# Mutations in a minibinder against an alphaproteobacterial dihydroorotate dehydrogenase

The binder covers a surface of short helices and loops on dihydroorotate dehydrogenase from Alphaproteobacteria, where exposed hydrophobic side chains lie among charged residues and accessible backbone groups. None of these binders has been made or assayed, and all structures and binding effects are predictions.

Target sequence: MKLVFKICLYSEWQEAVNKGVYTGSALDLRDGFIHLSSSDQVIETAQLHFMNISDLLLVAVDPAGLDIRYEESRNGQMFPHLFSDLPVSAAVNVQPISMDADGVPIITADMLAAASA

Starting binder, 63 residues: MARLSERERRAASLEAYEEAVRILRENPGITPARFEEVAEAILERHGLNAQGTGQLIINEVRQ

Predicted starting complex, target first:
Amino acid sequence: MKLVFKICLYSEWQEAVNKGVYTGSALDLRDGFIHLSSSDQVIETAQLHFMNISDLLLVAVDPAGLDIRYEESRNGQMFPHLFSDLPVSAAVNVQPISMDADGVPIITADMLAAASA
Amino acid sequence: MARLSERERRAASLEAYEEAVRILRENPGITPARFEEVAEAILERHGLNAQGTGQLIINEVRQ
């Protein structure tokens, strides 16, 4: 199964673990769905939206059984959007995201490969 | 705080987001650190977890 990815704040995920579901960021709630990324989209997503934020997590999600709809968004690309809360049990891997010296989040091919292991 | 339905959370989030954006735009000299405190307070009043959300909002508005 092809995984999808969420970049979220550590504090958001900690609350999600306590409650059993991740309800989304303020931006997800504003837009009415949880923004996810495919493996080939997530690095650009981090660079565009997550600059200068410490304590980020890369959450790998098994999409099986979730209400995910691929919708056209930036640059005409199809992005996975989740139209429900995200069960914590659907997360198969969680890794911290560091920033480089310029505040750019670091997501490597090894991180994406490890999420699939 | 009482649990909100999905519709109520979306409405609360939109209202909180719009309030935070309004404050950011009305206060062009606000520092990111100060705005983070403001955004956190707004979102918490709406029952939303907010730590770190201020910088996300800055990134969206200043794109």

In the starting model, binder helix 1 lies along target A26 to G32, while helix 3 covers target L48 to I53 and reaches L27. Mutations always refer to the binder. Each mutant is built on and compared with the baseline, the best design up to that point.

## Y17→R + Q51→S + L56→S + Q63→R

The combination Y17→R + Q51→S + L56→S + Q63→R is predicted to impair binding and is discarded. In the baseline, Y17 rests against target L27 and hydrogen-bonds to target R30, while L56 covers target F50 and I53. Binder Q51 touches target S11, and Q63 bonds to the backbone of target L48. The mutant cannot be placed reliably. Plausible causes include a positive charge beside target R30 and the loss of leucine's hydrophobic cover.

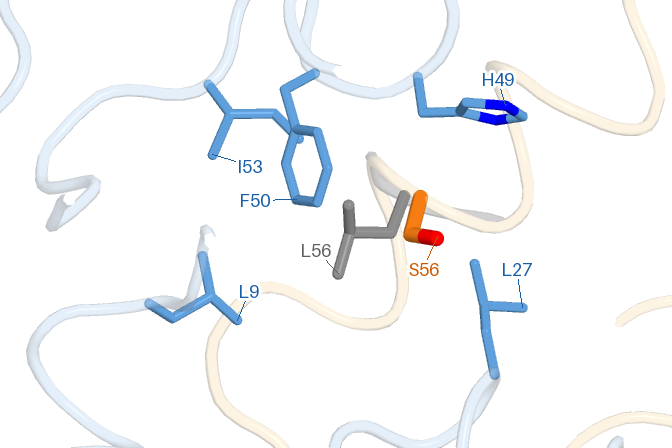
L56→S is overlaid on the baseline pose near target L27, F50 and I53, with the old side chain gray, the new one orange and target residues blue. Each close-up shows one of several predicted models, with close polar atoms joined by dashes; the text goes by what most predictions agree on, which may be fewer bonds.

## E6→R + S13→A + L14→K + Y17→R

The E6→R + S13→A + L14→K + Y17→R mutant underperforms in silico, so the starting design stays. Binder E6 has no lasting contact, but S13 hydrogen-bonds to the backbone of target A26, and L14 and Y17 lean on target R30. No clear binding mode emerges for the mutant. Alanine cannot make serine's side-chain bond, and the new cations at 14 and 17 may repel the target arginine.

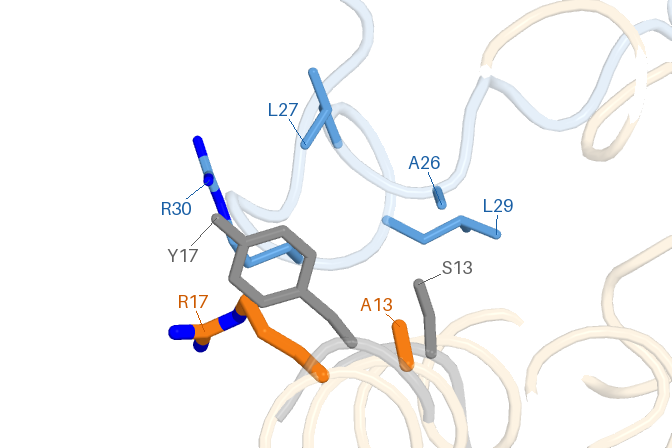
Y17→R and S13→A are overlaid on the baseline pose beside target A26, L27, L29 and R30.

## R3→Y + R10→K + Q51→E + N59→L

With R3→Y + R10→K + Q51→E + N59→L, the design is expected to be a weaker binder and is not kept. Baseline R3 makes no steady contact, R10 meets target G32, Q51 meets target S11, and N59 hydrogen-bonds to the backbone of target H49 and M51. Leucine lacks the amide for those bonds, but the mutant's placement is uncertain and no single mutation can be blamed.

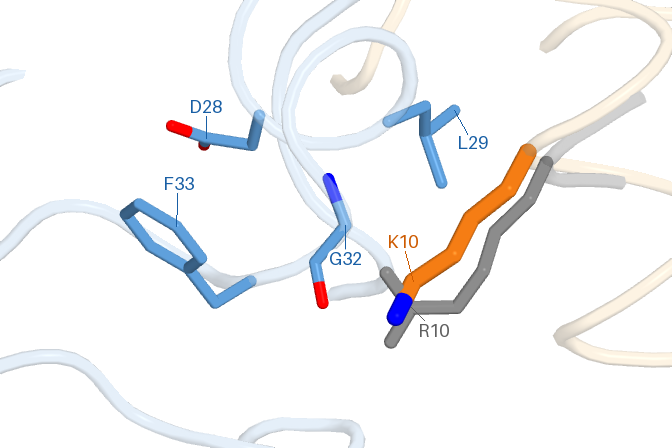
R10→K is overlaid on the baseline pose near target L29, G32 and F33.

## Q51→E

On its own, Q51→E is predicted to diminish binding, and glutamine stays. The original side chain lies against target S11, whereas the mutant has no dependable docked position. Glutamate is about the size of glutamine, which suggests that negative charge is the problem, perhaps because target E12 and E15 are nearby.

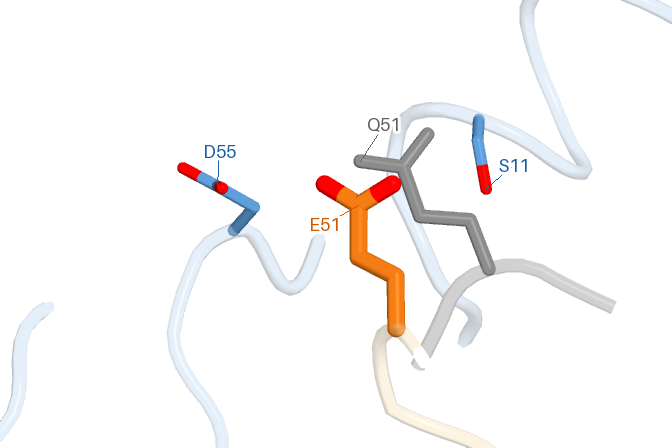
Q51→E is shown with target S11 and D55.

## E6→Y + R10→S + L43→W

The E6→Y + R10→S + L43→W mutant outperforms the starting design in silico and becomes the baseline. Y6 covers target L29 and G32, where glutamate had no steady partner. Position 10 exchanges its contact with target G32 for a hydrogen bond to the backbone of L29, and W43 settles on target A26, which leucine only grazed. Binder E60 also leaves target L27 and H49 for a salt bridge with R30. Added aromatic surface and new polar pairings may both contribute.

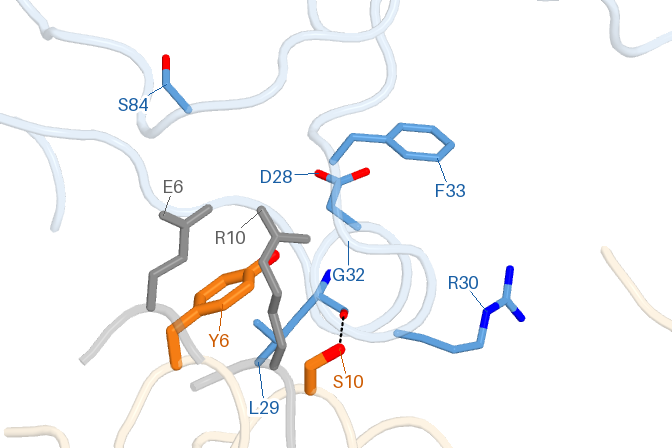
R10→S and E6→Y are shown with target L29, R30, G32 and S84.

## P32→D + Q51→T + N59→R

Together, P32→D + Q51→T + N59→R are predicted to impair binding severely and are dropped. Baseline P32 has no stable target contact, Q51 now hydrogen-bonds to target S11, and N59 holds the backbone of target H49 and M51. The mutant complex is poorly defined. Arginine may be too long to reproduce asparagine's close fit.

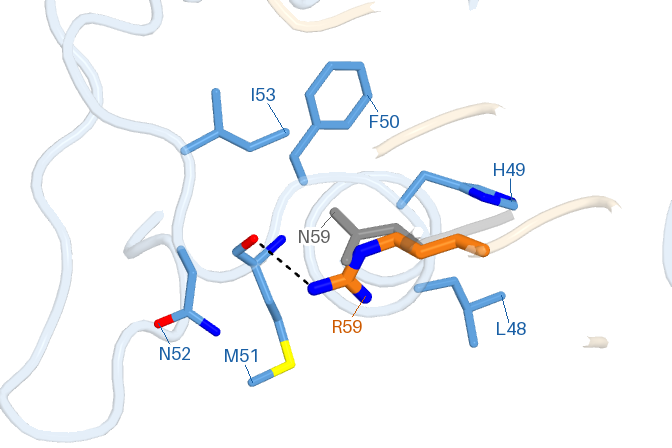
N59→R is shown with target L48 through I53.

## E60→R

The single mutant E60→R is expected to be a weaker binder, so glutamate is retained. The salt bridge to target R30 disappears, and although the new arginine reaches target L27, it brings a positive charge close to R30. The added packing apparently fails to offset the switch from attraction to repulsion.

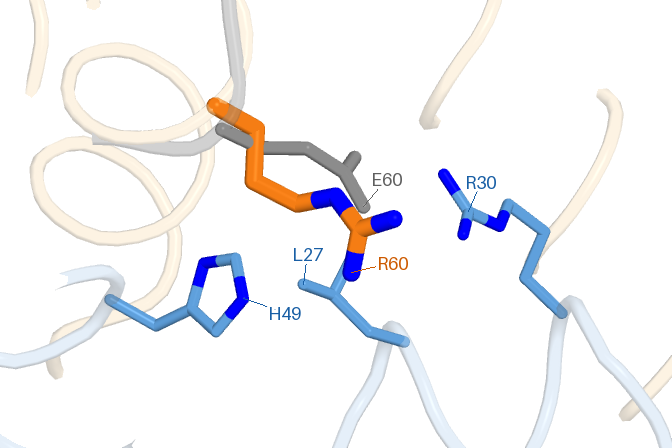
E60→R is shown with target L27, R30 and H49.

## S10→Q + S13→Q + L14→Y + Q51→S

The S10→Q + S13→Q + L14→Y + Q51→S mutant underperforms in silico and is set aside. Baseline S10 and S13 bond to the backbone of target L29 and A26, respectively, L14 contacts target R30, and Q51 bonds to target S11. Larger side chains along helix 1 could crowd this close approach, although the mutant model is too uncertain to show it.

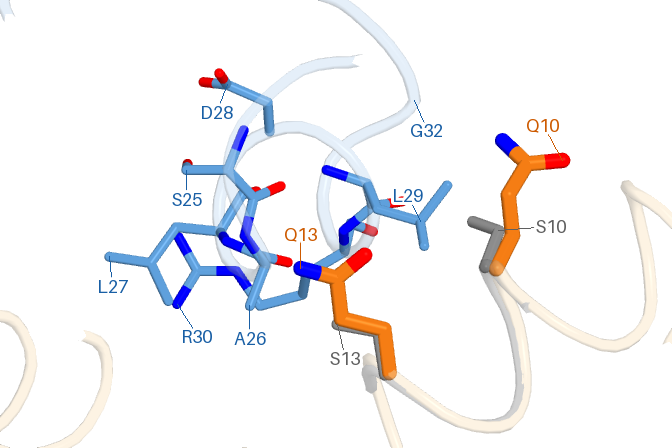
S13→Q and S10→Q are overlaid on the baseline pose beside target A26, L29 and R30.

## S13→H

S13→H is predicted to improve binding and is carried forward. Histidine gives up serine's hydrogen bond to the backbone of target A26, instead lying against that residue while keeping contact with target L29 and R30. Binder Y6 also gains a bond to the backbone of target T23 and contacts with F33 and I34. The benefit may come from the ring's broader surface, from a reseating of helix 1, or from both.

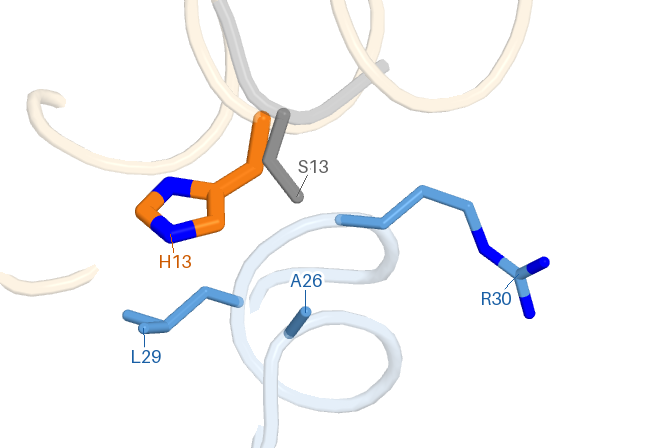
S13→H is shown with target A26, L29 and R30.

## H13→M + G52→I + E60→I

The H13→M + G52→I + E60→I mutant is expected to be a much weaker binder, and the baseline stands. It removes the ring lying on target A26, L29 and R30, along with the acid paired with R30. It also puts a branched side chain in the loop where glycine just brushes target L9. Any of these could matter, and there is no trustworthy mutant complex to distinguish them.

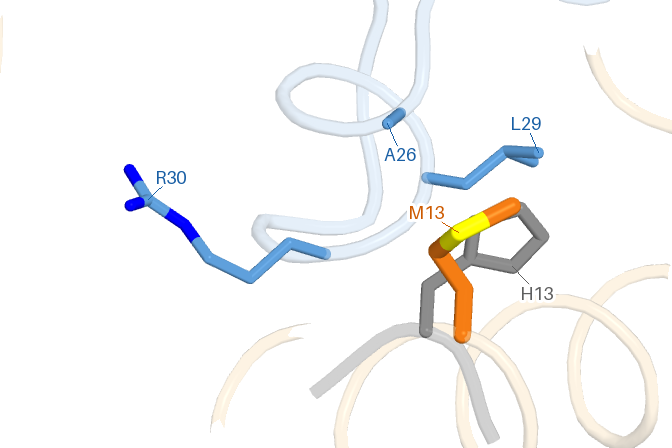
H13→M is shown with target A26, L29 and R30.

## L48→Q + N49→E + A50→F + Q51→K

The loop mutations L48→Q + N49→E + A50→F + Q51→K are predicted to boost binding greatly, and all enter the baseline. Binder positions 48 to 50 previously had no steady contacts, and Q48 still has none, but binder F50 now rests on target A26. Where Q51 hydrogen-bonded to target S11 and E15, K51 forms a salt bridge with E15, lies along target S25 and L29, and pairs its backbone with that of A26. The backbone of binder G52 gains a bond to target E12.

The loop's closer engagement seems to outweigh several costs. Binder E49 sits near the like charge of target E15, as does K51 near target K19. Binder H13 loses contact with target A26 and R30, and binder T53 with A26.

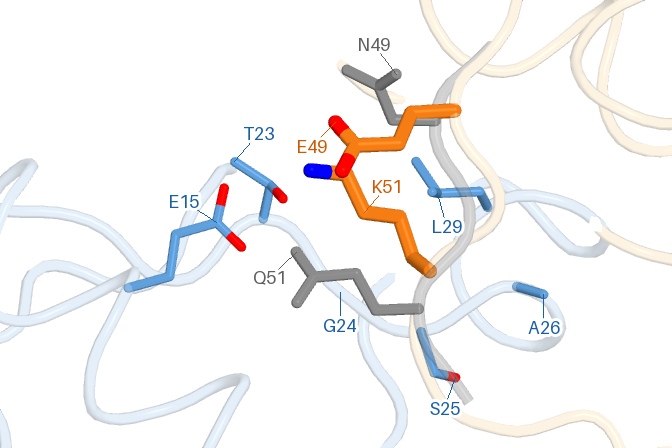
Q51→K and N49→E are shown near target E15, S25, A26 and L29, with the old binder overlaid on the new pose.

## K51→Y

K51→Y is predicted to diminish binding, so lysine stays. Tyrosine preserves the backbone bond to target A26 and the contacts with S25 and L29, and adds target T23. However, the salt bridge to target E15 is gone, and binder W43 comes off A26. Since much of the packing survives, the result suggests that lysine's charge matters here.

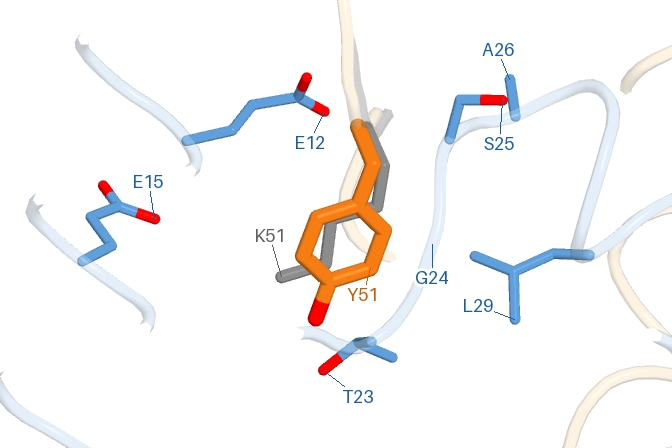
K51→Y is shown with target E15, T23, S25, A26 and L29.

## W43→G + K51→Q + G52→K + I57→F

The W43→G + K51→Q + G52→K + I57→F mutant underperforms by a wide margin in silico and is rejected. It loses the tryptophan on target A26 and the charge paired with target E15. It also enlarges G52, whose backbone bonds to target E12, and I57, which only skims target L27. With no convincing placement for the mutant, lost contacts and crowding are both possible explanations.

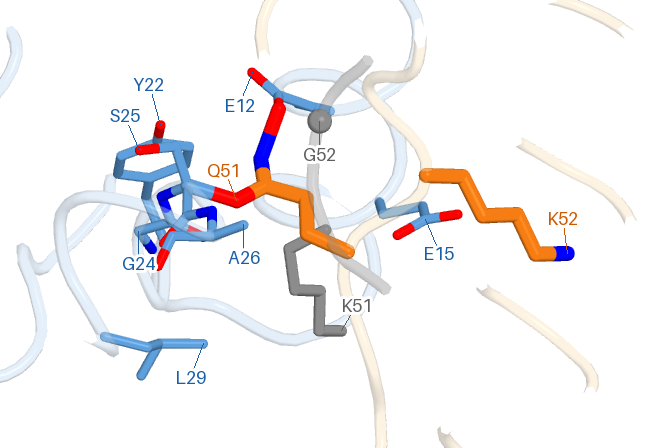
K51→Q and G52→K are shown with target E12, E15, S25 and A26.

## R9→Y + Y17→E + I57→M + N59→I

The set R9→Y + Y17→E + I57→M + N59→I is predicted to diminish binding sharply and is not adopted. Baseline R9 forms a salt bridge with target D85, Y17 covers target L27 and R30, I57 grazes L27, and N59 bonds to the target backbone. The mutant's orientation is unresolved. Losing the tyrosine ring and asparagine amide may cost more than an acid near target R30 could return.

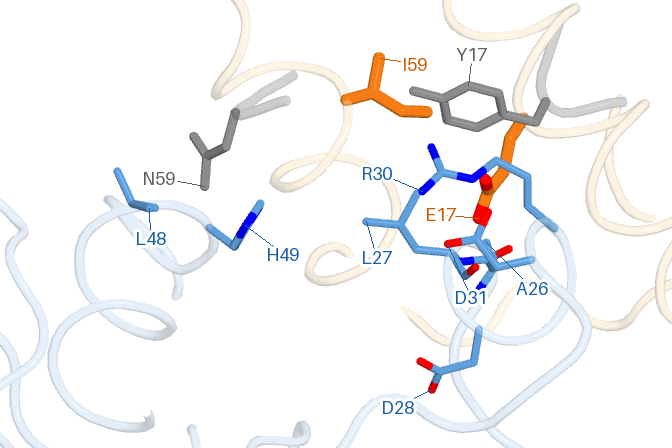
N59→I and Y17→E are overlaid on the baseline pose near target L27, R30, L48 and H49.

## R9→Y

Taken alone, R9→Y is predicted to impair binding, and arginine remains. Tyrosine trades the salt bridge with target D85 for contact with target L29. Meanwhile, binder Y6 and S10 lose their packing against L29, and binder R7 leaves target G32. The ring may be displacing its neighbours from a surface they already cover.

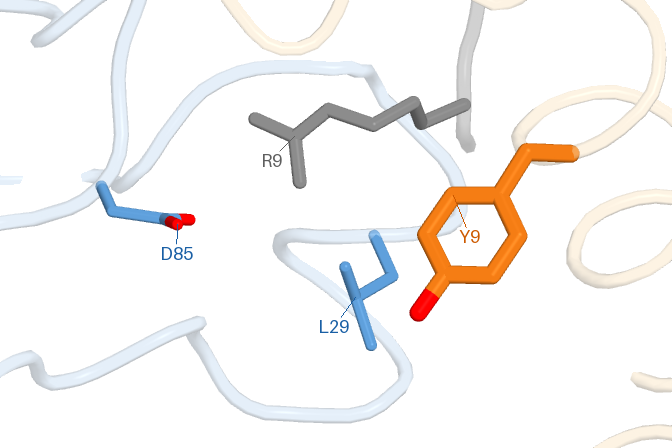
R9→Y is shown with target L29 and D85.

## Y6→R + A12→I + A33→E + T53→A

The Y6→R + A12→I + A33→E + T53→A mutant is expected to be a stronger binder and becomes the baseline. Y6 had bonded to target T23 and spread over a patch including L29, F33, I34 and F83, whereas R6 touches only target G32 and S84. Binder positions 12 and 33 make no steady contact before or after, and A53 keeps target I53 but loses L9.

Elsewhere, binder S10 gains a bond to the backbone of target R30, H13 regains contact with R30, and R9 shifts from target D85 to L29. Binder R7 and S10 lose their packing against target G32 and L29, respectively. These mixed changes do not clearly explain the gain.

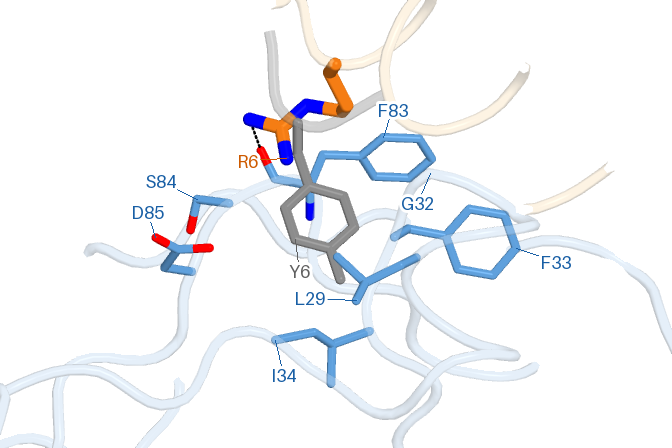
Y6→R is shown with target L29, G32, F83, S84 and D85.

## N59→T

N59→T is predicted to impair binding severely, so asparagine is kept. Its bonds to the backbone of target H49 and M51 vanish, along with its packing against H49, leaving threonine in marginal contact with target L48. On helix 1, binder R6, R9 and S10 also lose contacts. The shorter, branched side chain probably cannot reach the same backbone groups, and those bonds may help position the whole binder.

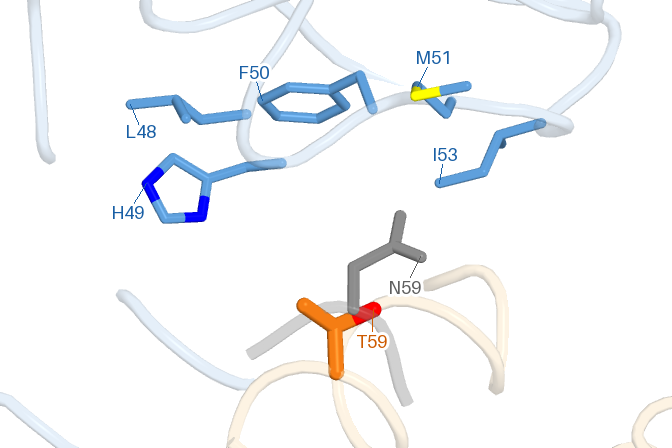
N59→T is shown with target L48, H49 and M51.

## The final design and what the predictions favor

The best design is the Y6→R + A12→I + A33→E + T53→A mutant, which is expected to be a much stronger binder than the start and has a confidently modelled interface. Relative to the start, it carries E6→R + R10→S + A12→I + S13→H + A33→E + L43→W + L48→Q + N49→E + A50→F + Q51→K + T53→A.

Final sequence: MARLSRRERSAIHLEAYEEAVRILRENPGITPERFEEVAEAIWERHGQEFKGAGQLIINEVRQ

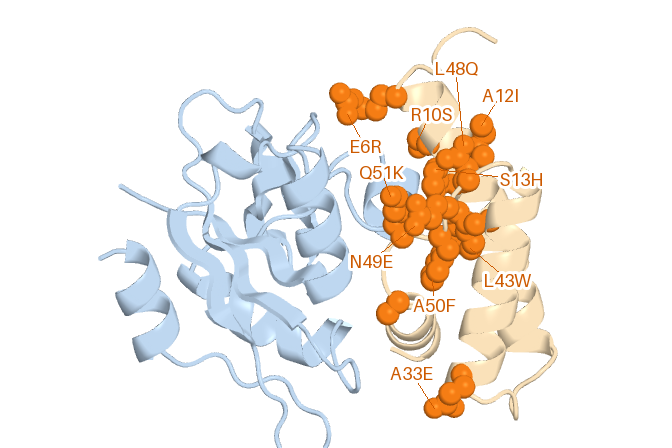
The final complex has the target in pale blue and the binder in pale orange, with side chains that differ from the start as orange spheres.

The clearest preferences come from single mutations. The predictions favor asparagine at binder position 59 for the backbone of target H49 and M51, glutamate at 60 opposite target R30, lysine at 51 opposite target E15, and histidine over serine at 13 against target L29 and R30. Arginine is favored over tyrosine at 9, although its salt bridge does not persist in the final model.

Combined mutations give less direct support for a small hydrogen-bonding residue at binder position 10, leucine at 14 and tyrosine at 17 around target R30, aromatic rings at 43 and 50 over target A26, glycine at 52, and leucine at 56 on target F50 and I53. The predictions disfavor an acid at binder position 51, a positive charge facing target R30, and every replacement tried for binder N59.